Student: A phenylalanine sits on one of the target's strands, amid largely polar neighbors. How does a binder approach it?

The target is a DUF4252 domain-containing protein from a Saprospiraceae bacterium: MYKIDHFWVLLLLMFSSFLACKDTFVTSDKNKTNLMSYGIPYSISAPDDVSITKIGSGSLADVSVKNQSGYDIQIFMGDAFTNDLTKLKQQKKESISANPFFVKIVEEYKNGFLYEKTTDDGKRTYDFVMVKILGDKEINFQCGNSKEFSEQEVKLMVKSVL

The starting design is an 85-residue minibinder: MEKAERLIEKIPSENARKFAENALKVLGGEIPVDLQLILFAKDNFSNKEYDKVIKALDRAEKGEPEALEELEEIFEILAKRKPKQ

Predicted complex (target, then binder):
């Protein structure tokens, strides 16, 4: 039986902690995910290993894009009520601010927001809303509902839908 | 007078009352589930509640018998909320 160096034990503990705390996913800049076959005329920089599911049976596009590593967005498309992106963005700001779980806007983008919410049991979670107007259609990108997301996870998902 | 209509009268938020009224219109076959109903559900319910709301709306649109009771549960959630100031 050989002696275990305390350095190697500390290194293994640090390595295990790093793996356990890695809730991030890798997006793909080179391999865009084309959503046209799911009714959304848009491509995103999602991870290469996502599963895509069309939700519901109505005339709406309601699409989930998620993988096993924690990437999870939901995309809605329908008739736009305005063709003015500034007006649409302002309405989204008002809508998320009226959300009973809303805490504050964390970051603002040209076409959306990253914001902090609380969970049912009062813990912090994060979400985003990004919008696009394509002709007479409005596309909304938001977090899915599979988990409670960290701010960093949401930042990565925002970048994937830019 | 239906239980659902009495619950809607108790909902303090005007936007949440409009959502609930439109959900009953979906159940009645007057309108389909549209973008604004889905966005309200996503923006105004917790993750656990959201799945329940979307399932209830889909069942209401299909005319399934479970939908009314499921919508009433959702309206109870909205009716218990404090008004925004």
């Amino acid at each position: 039986m050989y002696k275990i160096d305390h350095f190697w034990v500390l290194l293994l503990l640090m390595f295990s902690s790093f793996l356990a705390c890695k809730d991030t996913f890798v997006t793909s800049d080179k391999n865009k995910t084309n959503l046209m076959s799911y009714g959304i005329p848009y491509s995103i920089s999602a991870p290469d290993d996502v599963s895509i599911t069309k939700i519901g049976s109505g005339s709406l596009a309601d699409v989930s894009v998620k993988n096993q590593s924690g990437y999870d967005i939901q995309i809605f498309m329908g008739d736009a009520f305005t063709n003015d992106l500034t007006k649409l963005k302002q309405q989204k700001k008002e809508s998320i601010s009226a959300n009973p779980f809303f805490v504050k806007i964390v970051e603002e983008y040209k076409n959306g927001f990253l914001y902090e919410k609380t969970t049912d049991d009062g813990k912090r979670t994060y979400d985003f809303v990004m919008v696009k107007i394509l002709g007479d259609k409005e596309i909304n990108f938001q977090c899915g509902n599979s988990k409670e997301f960290s701010e960093q996870e949401v930042k990565l998902m925002v970048k994937s839908v830019l | 007078m239906e239980k659902a209509e009495r619950l809607i009268e108790k909902i303090p938020s005007e936007n949440a009352r409009k959502f609930a009224e439109n959900a009953l219109k979906v159940l009645g076959g007057e309108i389909p589930v549209d973008l604004q109903l889905i966005l309200f559900a996503k923006d105004n319910f917790s993750n656990k509640e959201y799945d329940k709301v979307i399932k209830a709306l889909d069942r209401a649109e299909k005319g399934e018998p479970e939908a009314l009771e499921e919508l009433e549960e959702i309206f109870e959630i909205l009716a218990k909320r404090k008004p925004k100031q």

Tutor: That is target F76. The binder's third helix lays L35, I38, L39 and K42 against it, while the fourth helix reaches target Q74 and N145. All structures and binding effects here are calculated, and only experiments could confirm them.

Student: What happens with binder substitutions L35→S and E49→R?

Tutor: The predicted effect is strongly negative. L35 rests against target F76, G78 and E138. Serine keeps F76 and hydrogen-bonds to K92 and E138, but the pose shifts and binder L39 loses its packing. Position 49 makes no lasting contact either way, so losing leucine's bulk is the likelier cause.

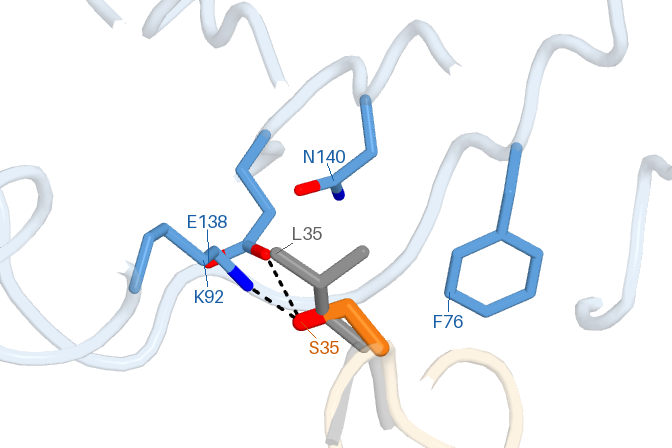
L35→S near target F76, K92 and E138, with the old side chain gray, the new one orange and target residues blue. Here and below, any dashes link polar atoms that lie close in one sampled model; the discussion ignores those that don't recur across predictions.

Student: And N47→S with E61→F?

Tutor: The calculation heavily disfavors them. In helix 4, N47 lies against target N145, while E61 has no regular partner. The variant cannot be placed reliably, so the cause is unclear.

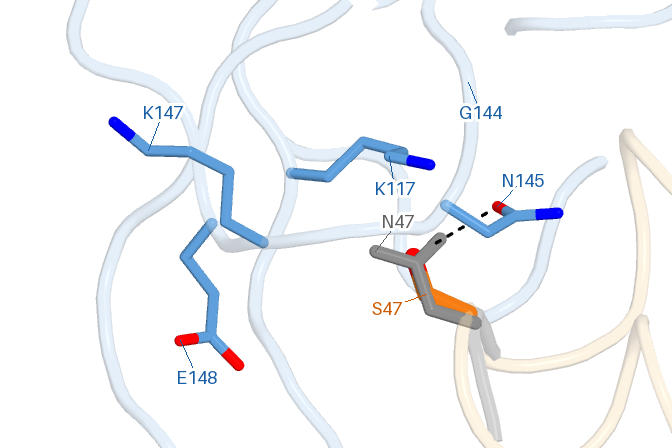
N47→S near target K117, N145 and E148.

Student: What about L35→K with N47→H?

Tutor: This is expected to be a much weaker binder, again with an uncertain pose. A charged side chain may suit the surface around target F76 poorly, but histidine could also be responsible.

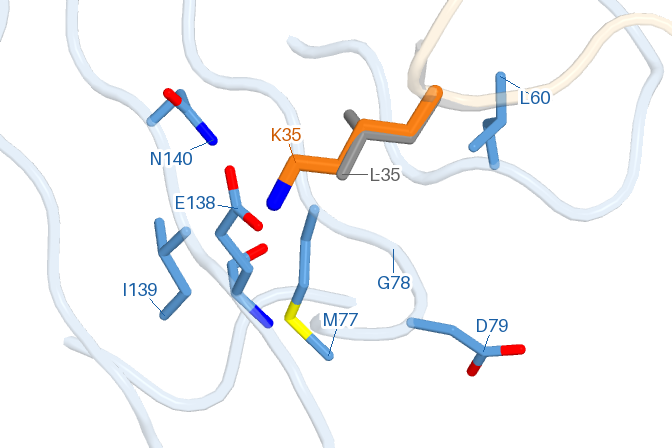
L35→K near target G78, D79 and E138.

Student: How does V33→L fare?

Tutor: It is computed to be favorable, and joins the best design so far. Either side chain in this binder loop only grazes target L60. Binder N47 gains a hydrogen bond to target E148, but the local contacts do not explain the benefit.

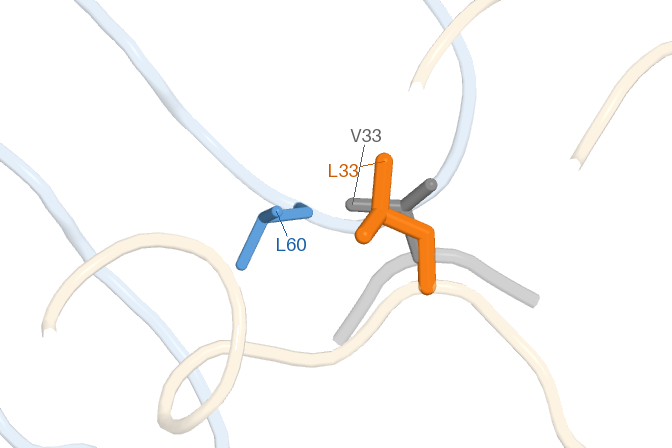
V33→L beside target L60.

Student: With L33 in place, what do I38→F and D51→Q do?

Tutor: Their predicted effect is negative. Phenylalanine meets target L60 and F76, as isoleucine does. Glutamine loses D51's hydrogen bond to target N145, and binder Y50 loses its bond to Q74. Helix 4's polar contacts may be what suffers, though neither substitution is tested alone.

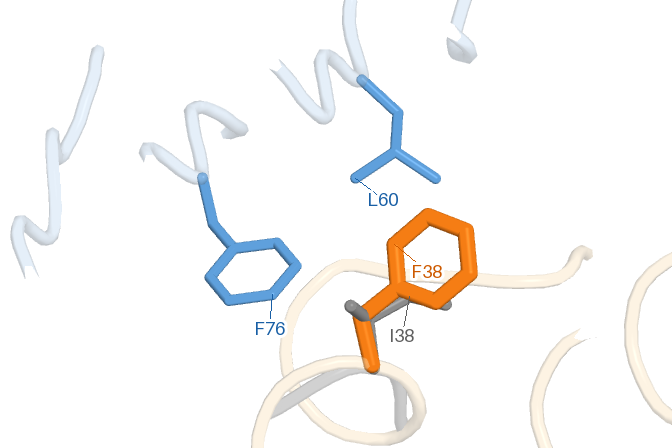
I38→F beside target L60 and F76.

Student: And I38→M with D43→W?

Tutor: The calculation favors this pair, and both are carried forward. Methionine keeps the packing on target L60 and F76. Tryptophan gives up aspartate's hydrogen bond to Q142, retains the backbone bond to N99, and settles against K92, S95 and I96 on a target helix. Covering that surface plausibly helps, although methionine may contribute.

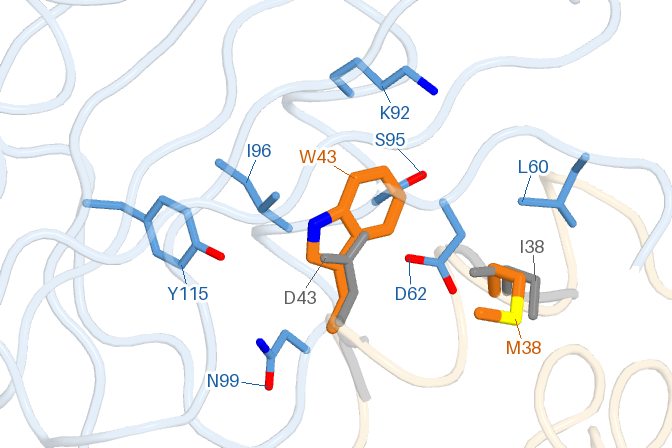
D43→W and I38→M with target L60, K92, S95 and I96.

Student: What comes of S46→E with N47→G?

Tutor: That step is computed to be highly unfavorable. Binder loop residue 46 stays against target F101, trading a hydrogen bond to D120 for a salt bridge with K117. Glycine loses N47's bonds to target E148 and the K147 backbone, and only skims N145. The salt bridge apparently cannot make up for these losses.

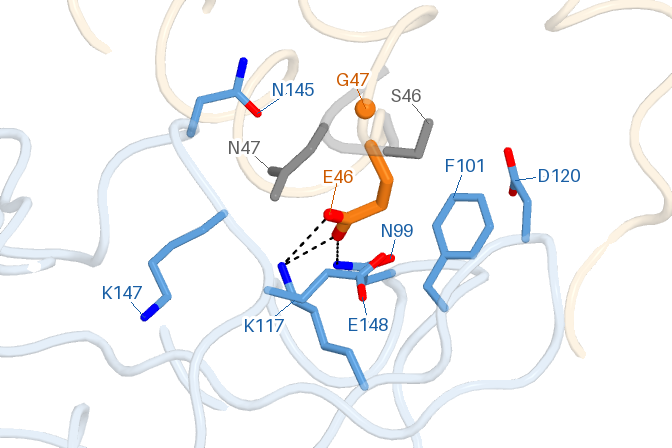
S46→E and N47→G near target F101, K117, D120 and E148.

Student: What about N47→D with E61→I?

Tutor: A weaker binder is expected. Aspartate forms a salt bridge with target K117 but abandons N145, K147 and E148, while position 61 loses a faint touch on S59. Asparagine's amide can donate hydrogen bonds, which a carboxylate cannot, and that may matter beside acidic E148.

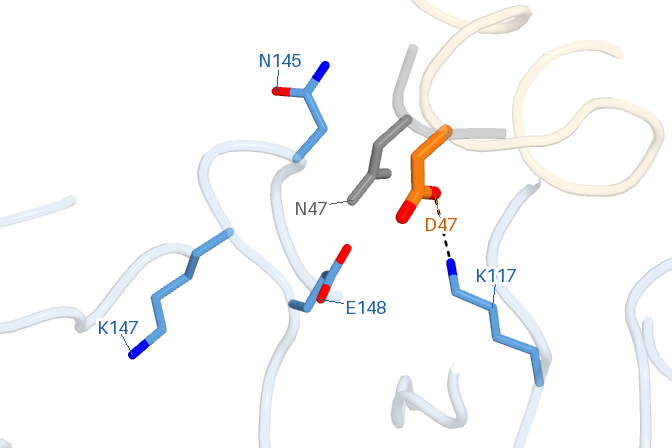
N47→D near target K117, N145 and E148.

Student: And Q36→T with E49→D?

Tutor: The predicted effect is neutral, so neither is kept. Threonine drops a marginal contact with target Q91, and position 49 remains negative near target D120. Little changes at the interface.

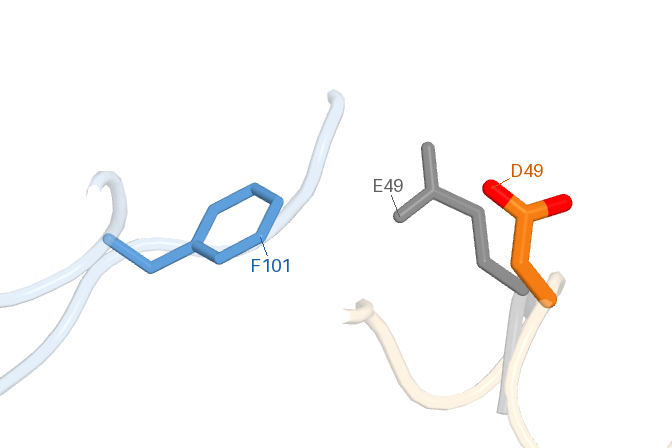
E49→D near target F101.

Student: How do K42→E and D58→L fare?

Tutor: They are strongly disfavored by the calculation. K42, in helix 3, forms a salt bridge with target D127 and a hydrogen bond to the C143 backbone, despite having positive K117 nearby. Glutamate lies against F76 and Q142 but makes neither bond. Position 58 only brushes the target before and after, so the charge reversal is the main suspect.

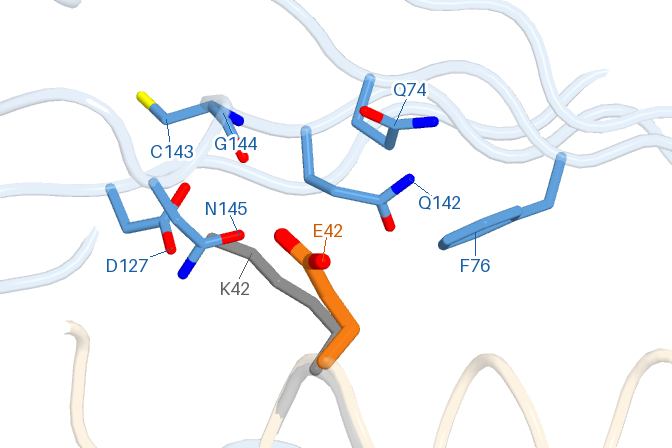
K42→E near target F76, D127, Q142 and C143.

Student: What about F45→M with K62→E?

Tutor: These are computed to be unfavorable. Glutamate turns a light contact with target S57 into a hydrogen bond, and position 45 still only grazes F101. Binder S46, however, stops packing on F101. Perhaps F45 helps shape that loop, but the contacts leave this open.

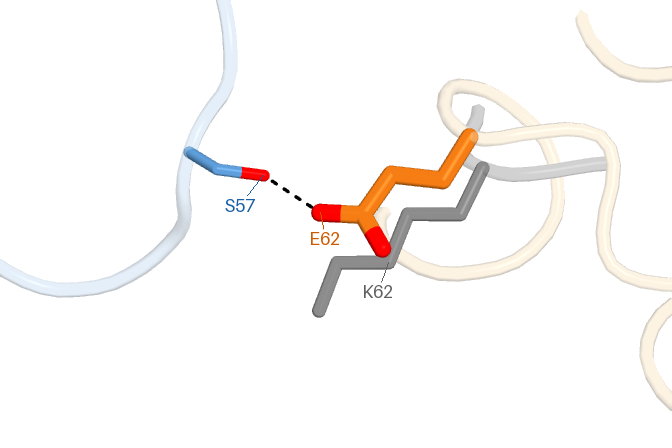
K62→E beside target S57.

Student: And L39→S alone?

Tutor: Its predicted effect is large and negative. Leucine fits against target F76 and N140, whereas serine leaves both and just reaches K92. Binder N47 also slips off N145. Leucine's bulk probably helps seat helix 3 on the strands.

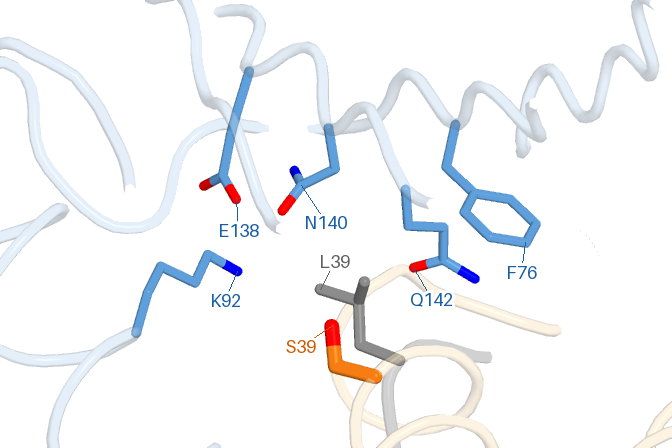
L39→S near target F76, K92 and N140.

Student: What happens with K42→L and Q85→M?

Tutor: Expect a far weaker binder, one the calculation cannot position with confidence. Leucine has no way to reproduce lysine's bonds to target D127 and C143. Q85, at the binder's tail, has no stable contact to lose, which points toward position 42.

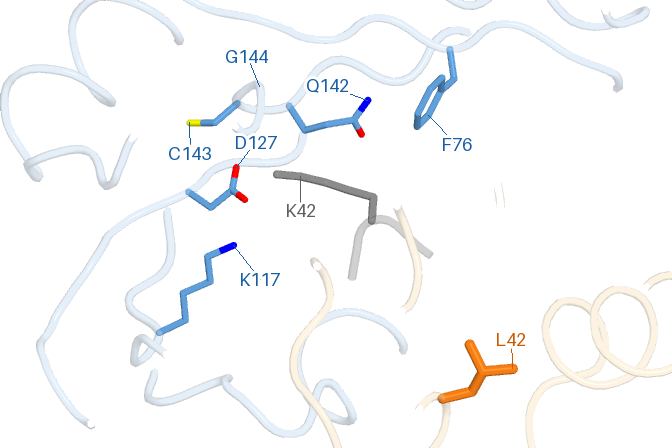
K42→L near target F76, D127 and C143.

Student: And K42→N by itself?

Tutor: It too is computed to be very unfavorable, with no dependable pose. Here the loss belongs to position 42 alone. Since acidic, hydrophobic and short polar replacements all fare poorly, the site probably needs lysine's reach and positive charge.

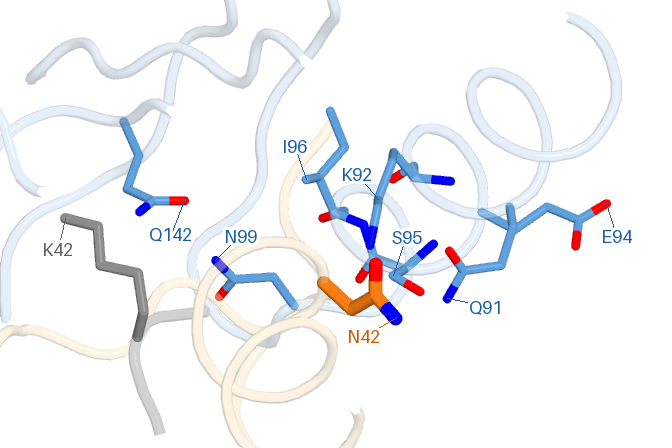
K42→N, overlaid on the earlier design's pose, with target S95, N99 and Q142.

Student: What about Q36→P with W43→F?

Tutor: The calculation favors them, and both are kept. Phenylalanine holds target S95 and I96 and the backbone bond to N99, exchanging K92 for V129. The smaller ring may fit better between helix and strand. Proline makes no lasting contact but could stiffen the start of helix 3, so credit cannot be assigned. Elsewhere, binder L39 leaves F76, and N47 leaves N145 while gaining a bond to K117.

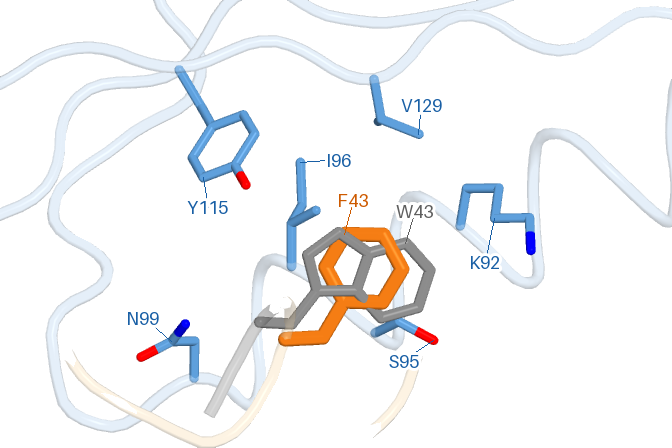
W43→F near target K92, S95, I96 and V129.

Student: Which design is best overall?

Tutor: This last one, carrying V33→L, Q36→P, I38→M and D43→F. It has a confidently modelled interface and is expected to be a much stronger binder than the start.

Its sequence is: MEKAERLIEKIPSENARKFAENALKVLGGEIPLDLPLMLFAKFNFSNKEYDKVIKALDRAEKGEPEALEELEEIFEILAKRKPKQ

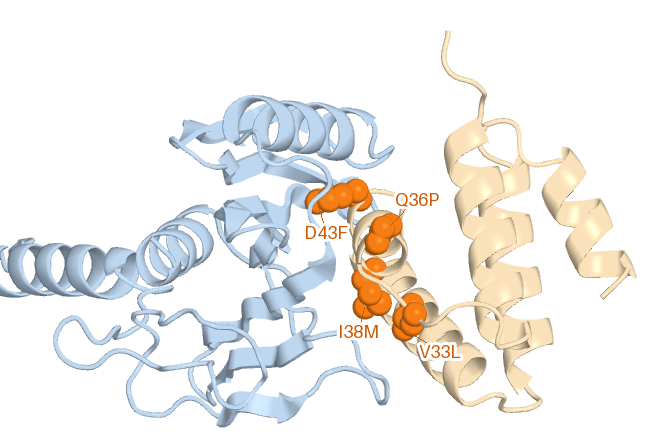
The final complex, with the target pale blue, the binder pale orange and the substituted side chains as orange spheres.

Student: So what does this target want from a binder?

Tutor: The predictions favor a hydrophobic face on helix 3: L35 and M38 over target F76, L39 against N140, and an aromatic ring at 43 against S95, I96 and V129. Among these they favor lysine at 42, reaching target D127 and the C143 backbone. The clearest evidence is for L39 and K42, each changed alone. Leucine at 33 is also preferred, for less obvious reasons.

Around that core, paired substitutions suggest keeping polar side chains: S46 for target D120, N47 for K117 and E148, and D51 for N145, with the untested Y50 bonding to Q74 and Q142. The predictions argue against small polar residues at 35 or 39, against replacing K42, and against giving up established hydrogen bonds just to gain a salt bridge with target K117.